Student: The target is a MIP18 family-like domain-containing protein from Caldisericum exile, with this sequence: MNELERKIIEALKKVKDPETGNDIISENLVYGFTPKEQYIKVFVSFEGSTPTCNFCKAISWTIIDKISSEIISALKEIGFETVEVVEELNPKLIYKAG

The starting nanobody is: QVQLVESGGGVVQTGDSLMLSCTVSGHSGRISVMGWFRQTPRKQREFVAAIRSSSGYAIYGNSVKGRFTVSRDNAKNMVYLRMNSLKPEDTAVYFCAVAKLFYDDLDEEDNYDYWGQGTQVTVSS

Here is the predicted structure of the unmutated complex.
């Protein structure tokens, strides 16, 4: 793992799930990321992050929007100009771009 | 934590098929990438194949493309390697590996967090 990848992971760890207080890396919401110069794509799963079960709750769009916005802000703080947050199960689904 | 156990290795003849399995157990939540690497005594570890657990997107090393197929069963936490048209140069110890996050090309071994102990495949002339 190089220094840029470490910085990206540390930035993503600052983003918390507002329901649990846990960071999105620890909660396994982030599958991965692909940096390219000043652009980065972050792969998350809000659709398939939990096991199928009767007591599991769908994550609300309000929480998705807040987490996605915080991902963008955190990665811009470390120097990226363009950040996309996409769904791992369907990467054509862009949750937020900025 | 995460433990990987390979099985299915053995001695076969040129042209034969063989299927390797890897059971991923222990606990940490989900795995994002599952891969296979192989090692001979004289060479660095070589990338064989990898699959993204969620989408099923797979990539292959050039030396095995068209002959090998990687697949997974997420319900059983297993990854498989179907090896067809085996050649003596496929003789190696085969390792399965998994990653919780991907941040590099899937064929880079530094991307993988956990490794199995390996299973020997020997292909006779």
């Amino acid at each position: 793992m190089n220094e840029l990848e470490r910085k990206i992971i540390e930035a993503l760890k600052k983003v918390k799930d507002p329901e649990t207080g846990n960071d999105i890396i620890s909660e396994n919401l982030v599958y991965g990321f692909t940096p390219k110069e000043q652009y980065i794509k972050v792969f998350v799963s809000f659709e398939g992050s939990t096991p199928t079960c009767n007591f599991c709750k769908a994550i609300s769009w309000t929480i998705i929007d807040k987490i996605s916005s915080e991902i963008i802000s955190a990665l811009k703080e470390i120097g990226f100009e363009t950040v996309e947050v996409v769904e791992e199960l369907n990467p054509k689904l862009i949750y937020k771009a900025g | 934590q995460v433990q990987l156990v390979e099985s299915g290795g053995g001695v076969v003849q040129t042209g034969d098929s063989l299927m390797l399995s890897c059971t991923v157990s222990g606990h940490s939540g989900r795995i994002s990438v599952m891969g296979w690497f192989r090692q001979t005594p004289r060479k660095q570890r070589e990338f064989v194949a990898a699959i993204r657990s969620s989408s099923g997107y797979a990539i292959y090393g050039n030396s095995v493309k068209g002959r090998f197929t990687v697949s997974r069963d997420n319900a059983k936490n297993m990854v498989y390697l179907r090896m067809n048209s085996l050649k003596p140069e496929d003789t190696a110890v085969y390792f399965c590996a998994v990653a919780k996050l991907f941040y590099d090309d899937l064929d880079e071994e530094d991307n993988y967090d956990y490794w199995g102990q390996g299973t020997q495949v020997t292909v006779s002339s």

How does it sit?

Tutor: Every structure and binding effect here is computed, not measured. Numbering runs sequentially along each chain, without an antibody scheme. In the binder's CDR3, F102 forms backbone hydrogen bonds with target strand residues Y31 and F33, flanked by L101 and Y103. In CDR1, R30 and S32 meet target Y31, while CDR2's R52 and S54 engage target E88.

Student: How does the binder replacement F102W affect binding?

Tutor: Negatively, the prediction says. Tryptophan keeps the backbone bonds and the packing against target Y31, G32 and F43, and adds T34. These contacts don't explain the decline.

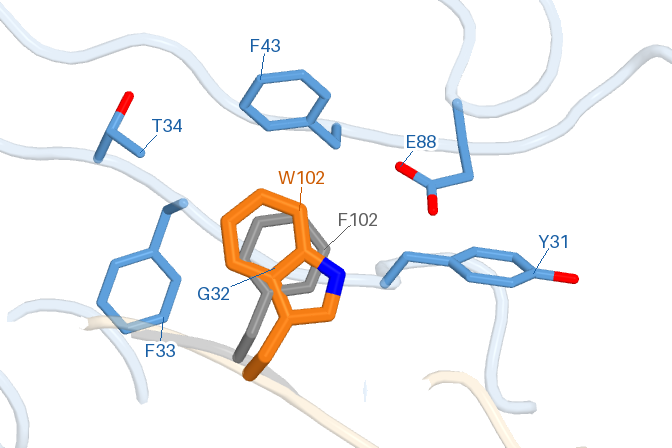
F102W beside target Y31, F33, T34 and F43, with the old side chain gray, the new one orange and target residues blue. In every panel, a dashed line is a polar contact in that particular model; a bond that most other predictions lack is treated as absent in the text.

Student: Is the interaction likely to be reinforced by L101F?

Tutor: No, likely undermined. Phenylalanine reaches target helix residues I9 and I25 and keeps V30, but leaves Y31 and G32. Binder S32 also loses Y31, so the reach may cost some hold on the strand.

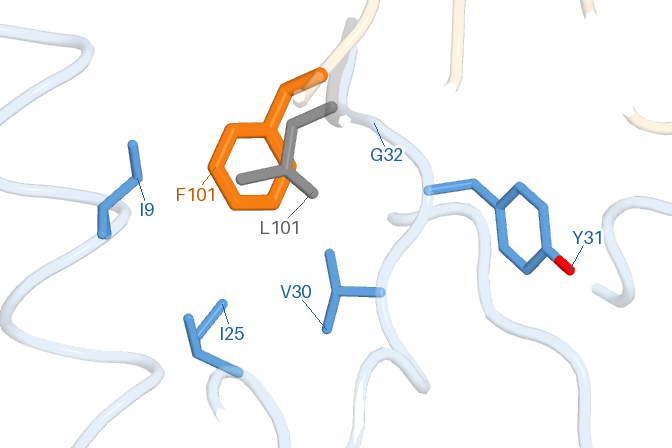
L101F with target I9, I25, V30, Y31 and G32.

Student: Where does R52T with K100L stand against the parent sequence?

Tutor: Far behind in the prediction, with no reliable placement on the target. R52 makes a salt bridge to target E88, whereas CDR3's K100 only grazes the target. Losing that bridge is a plausible cause, but this candidate can't separate the replacements.

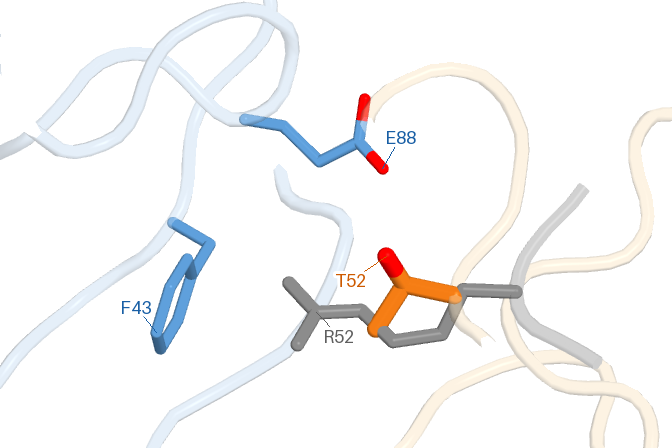
R52T with target F43 and E88.

Student: If I drop G29N with S32G, do I miss a better binder?

Tutor: No, predicted binding falls sharply and the pose becomes uncertain. In CDR1, G29 brushes target N28 and S32 rests on target Y31. Swapping glycines in and out may alter the loop's shape, and either replacement could be responsible.

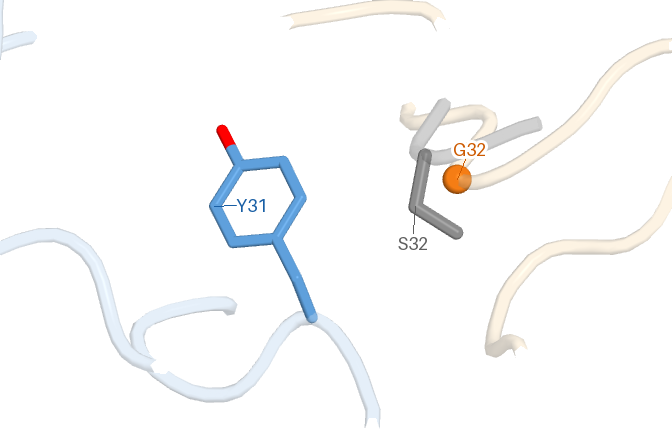
S32G with target Y31.

Student: Evaluate S54I: better, worse or equivalent?

Tutor: About equivalent, as modelled. Serine hydrogen-bonds to target E88 and touches L89. Isoleucine gives up the bond but lies against Y31, E88 and L89, apparently an even trade. The parent sequence is still the starting one.

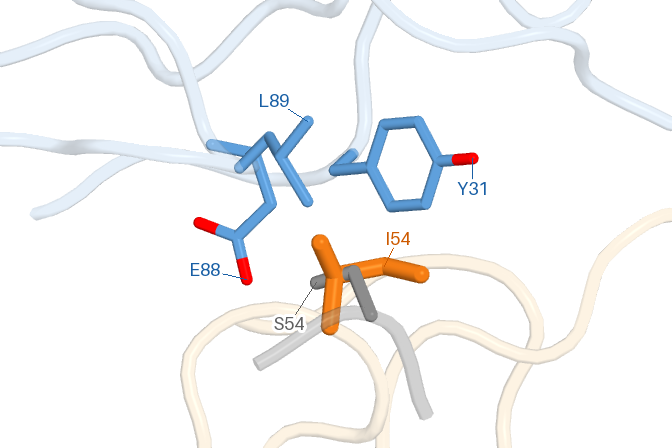
S54I with target Y31, E88 and L89.

Student: Consider S54I with Y103W. Does that raise, lower or preserve binding?

Tutor: It raises predicted binding greatly, and becomes the parent sequence. Tyrosine touches target M1, E5 and F33; tryptophan leaves M1 and adds I8, I9 and P35, a nonpolar patch suited to a broad ring. Binder S32 and S55 gain hydrogen bonds to target Y31 and E88 respectively, and binder D104 no longer crowds the similarly charged target E5. Since S54I alone changes little, Y103W probably drives the gain, though they may cooperate.

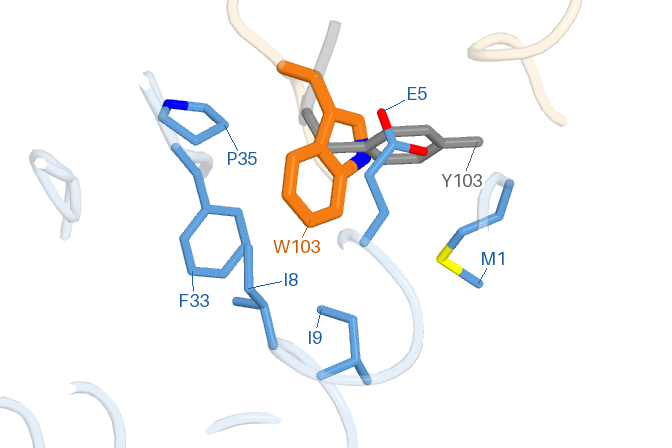
Y103W with target M1, E5, I8, I9, F33 and P35.

Student: What is the impact of S55H with N111A?

Tutor: Strongly negative, most likely. Histidine in CDR2 still touches target E88 but lacks serine's hydrogen bond, and alanine in CDR3 loses asparagine's faint contact with target E5. Binder L101 also leaves target F33, and W103 shifts from target I9 to L4. Neither replacement can be singled out.

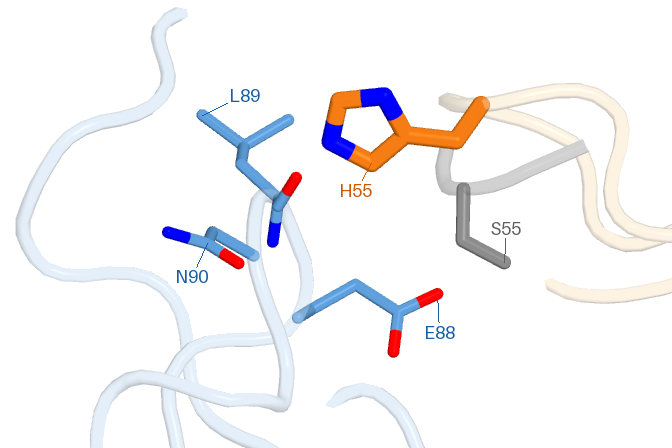
S55H with target E88, L89 and N90.

Student: Is F102W likely to reinforce binding in this parent sequence?

Tutor: No, it likely undermines it badly. Tryptophan retains the backbone pairing and gains target T34, but loses E88. Binder S55, L101 and W103 lose target E88, F33 and I8 respectively, suggesting the larger ring unsettles these particular neighbours.

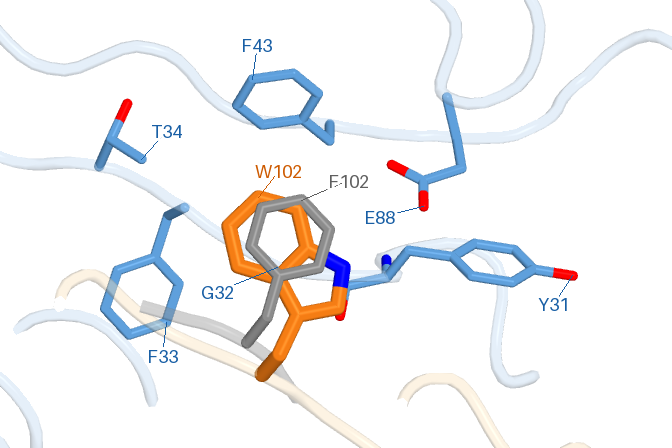
F102W with target Y31, F33, T34, F43 and E88.

Student: And where does F102M stand?

Tutor: Far behind the parent sequence, by prediction, with no trustworthy pose. Phenylalanine lies against target Y31, G32, F43 and E88. Flexible methionine may be a poor substitute for a flat ring there.

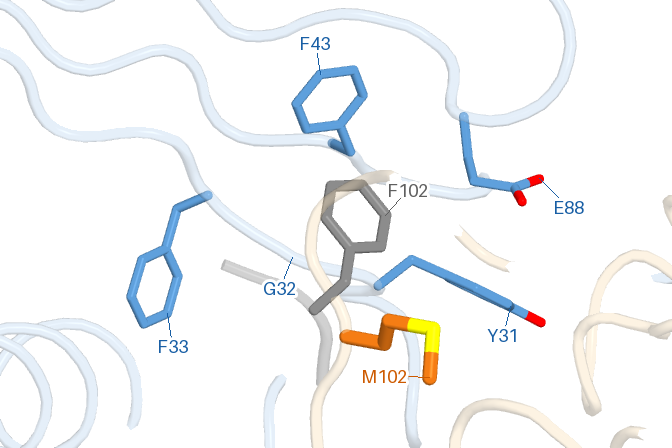
F102M with target Y31, G32, F33, F43 and E88.

Student: Would skipping R52N mean missing a better binder?

Tutor: No, expected binding drops steeply and no dependable pose emerges. Arginine touches target F43 and pairs with E88's negative charge. Asparagine, like the earlier threonine, is shorter and neutral, so reach and charge probably matter.

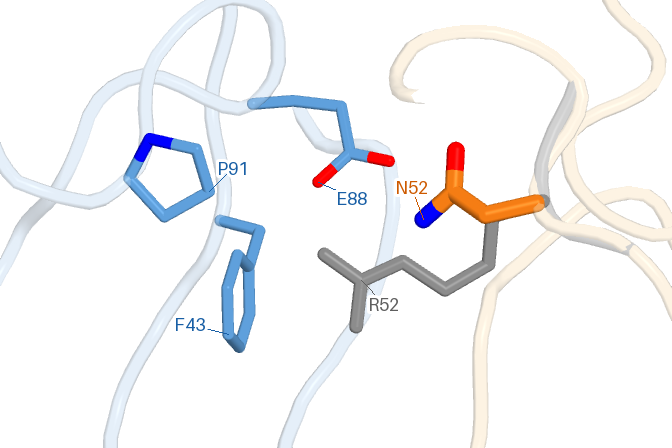
R52N laid onto the parent sequence's pose, with target F43, E88 and P91.

Student: Is R30K with W103F better, worse or equivalent?

Tutor: A much worse binder, as computed. Lysine keeps arginine's hydrogen bond to target V30's backbone but loses the one to N28. The smaller ring at 103 gives up target I8 and P35, and binder D104 loses a backbone bond to target F33. Both replacements thin the interface, so both may contribute.

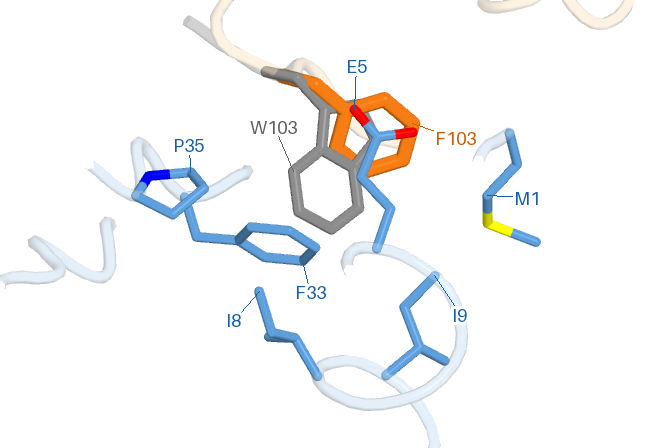
W103F with target E5, I8, I9, F33 and P35.

Student: Does F102Y raise, lower or preserve binding?

Tutor: It lowers predicted binding. Tyrosine keeps phenylalanine's contacts and adds a hydrogen bond to target E88, so the contacts give no reason. An added bond need not be a net gain.

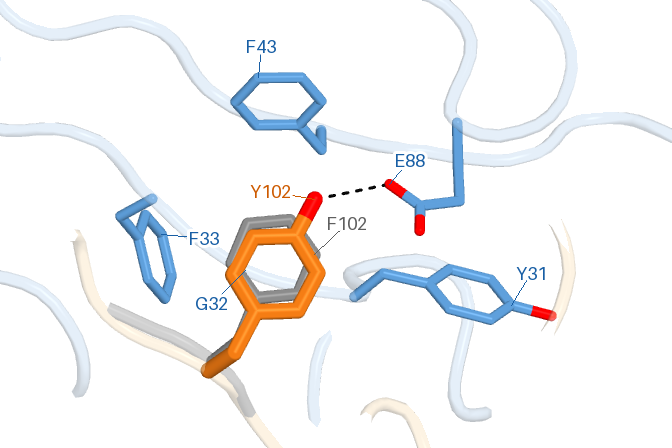
F102Y with target Y31, F33, F43 and E88.

Student: How would you describe the effect of F102H with W103F?

Tutor: Very negative, most likely, and the placement is unresolved. Both rings shrink, and histidine is more polar. That could weaken packing on the target's strand and helix alike, but their shares are unknown.

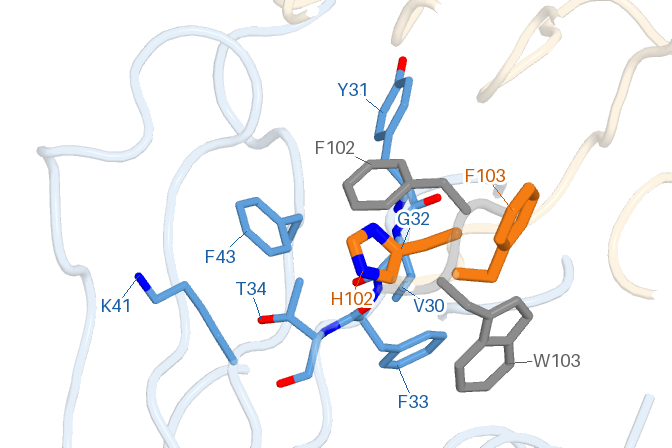
F102H and W103F laid onto the parent sequence's pose, with target Y31, G32, F33 and F43.

Student: Is S32Y likely to strengthen the interaction?

Tutor: No, likely to weaken it greatly, leaving no convincing pose. Serine nestles against target Y31 and hydrogen-bonds to its backbone. Tyrosine is probably too bulky for so close an approach.

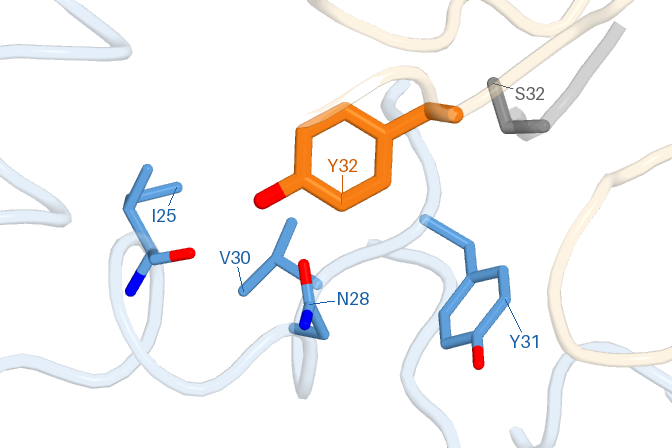
S32Y with target I25, N28, V30 and Y31.

Student: Where does S32R with W103Y fall relative to the parent sequence?

Tutor: It is predicted far behind, without a settled pose. Arginine may crowd target Y31, while 103 reverts to the ring that misses target I8, I9 and P35. Either could account for it.

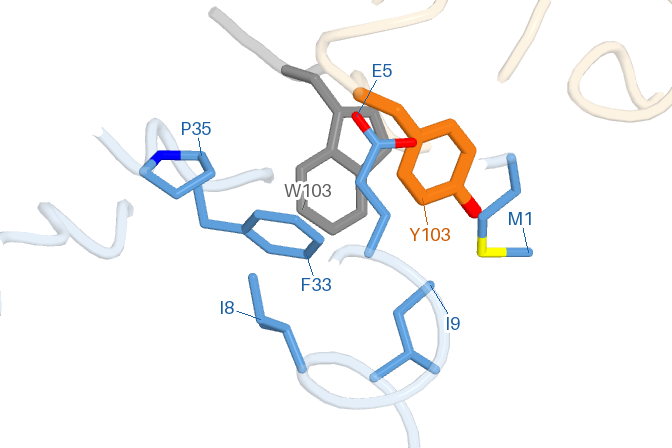
W103Y with target M1, E5, I8, I9, F33 and P35.

Student: If I leave out L101F with F102W, do I miss a better binder?

Tutor: Yes, the pair is predicted to bind better and becomes the parent sequence. F101 trades target Y31 for I9 and I25, keeping V30 and F33. W102 holds the backbone pairing, adds target T34 and hydrogen-bonds to E88, though binder S55 loses its bond there.

F102W alone does much worse in the same background, so F101 seems to help accommodate it. L101F alone is tested only in the starting design, so its own effect here is unknown.

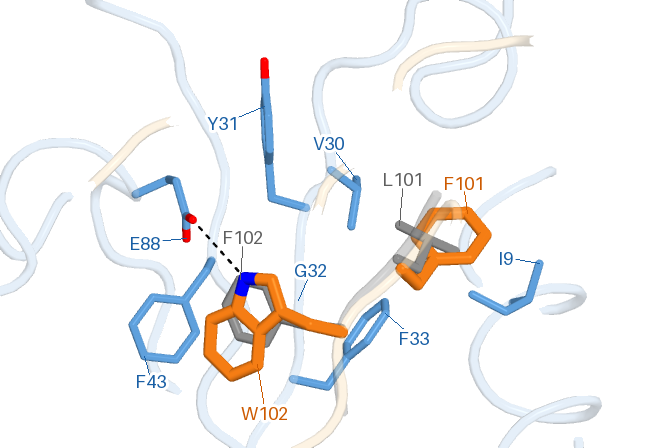
F102W and L101F with target I9, V30, Y31, F33, F43 and E88.

Student: Evaluate N111Y.

Tutor: A better binder in the prediction, and the new parent sequence. Tyrosine, like asparagine, only skims target E5, and binder D104 loses contact with target T34. The contacts don't account for the gain.

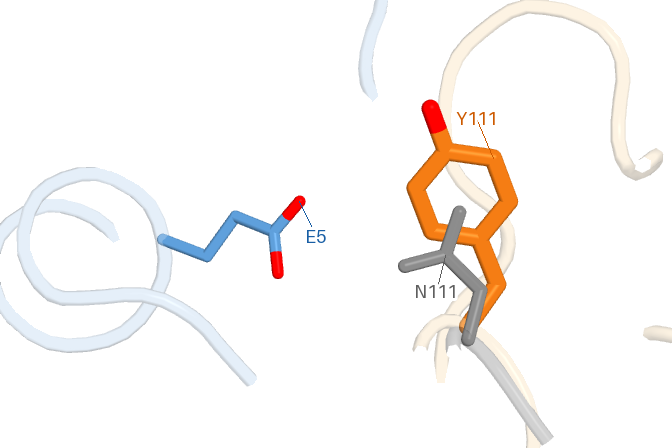
N111Y with target E5.

Student: Does I54Y with S55L raise, lower or preserve binding?

Tutor: It lowers expected binding substantially. Tyrosine hydrogen-bonds to target T52 but abandons Y31 and E88, while leucine settles on target L89, which serine only grazes. Binder R30 gains a salt bridge to target E88 but loses its bonds to N28 and V30. The added bulk in CDR2 may shift the binder, though neither replacement is isolated.

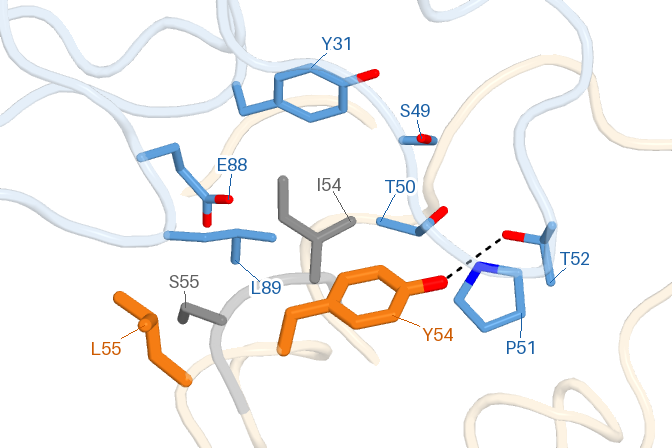
I54Y and S55L with target Y31, T52, E88 and L89.

Student: Which candidate is best overall?

Tutor: The one carrying S54I, L101F, F102W, Y103W and N111Y. Its modelled interface is confident, and its predicted binding is far better than the start's.

Its sequence is: QVQLVESGGGVVQTGDSLMLSCTVSGHSGRISVMGWFRQTPRKQREFVAAIRSISGYAIYGNSVKGRFTVSRDNAKNMVYLRMNSLKPEDTAVYFCAVAKFWWDDLDEEDYYDYWGQGTQVTVSS

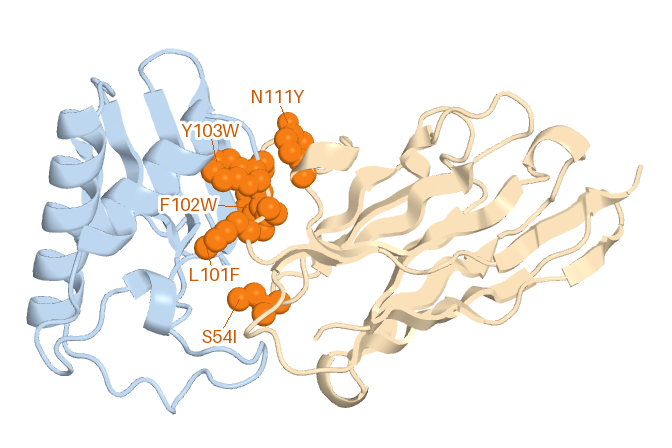
The final complex, with the target pale blue, the binder pale orange and side chains that differ from the start as orange spheres.

Student: So what does this target want from a binder?

Tutor: The predictions favor a CDR3 that pairs its backbone with target Y31 and F33 and presents aromatic side chains. Binder W103 covers the patch around target I8, I9 and P35. Position 102 suits phenylalanine beside L101, or, better, tryptophan beside F101, which reaches target I9 and I25. Y111 is favored for unclear reasons.

Around that core, they favor binder R52 for target E88's charge, small S32 against target Y31, and R30 bonding to the backbone of target N28 and V30. Position 54 accepts serine or isoleucine.

They argue against a short neutral residue at 52, bulk at 32, and methionine or tyrosine at 102. Smaller rings at 103 and larger residues at 55 also fare poorly, though only alongside other replacements. Neighbouring positions are best judged together, since a replacement predicted to hurt alone can belong to a pair predicted to help.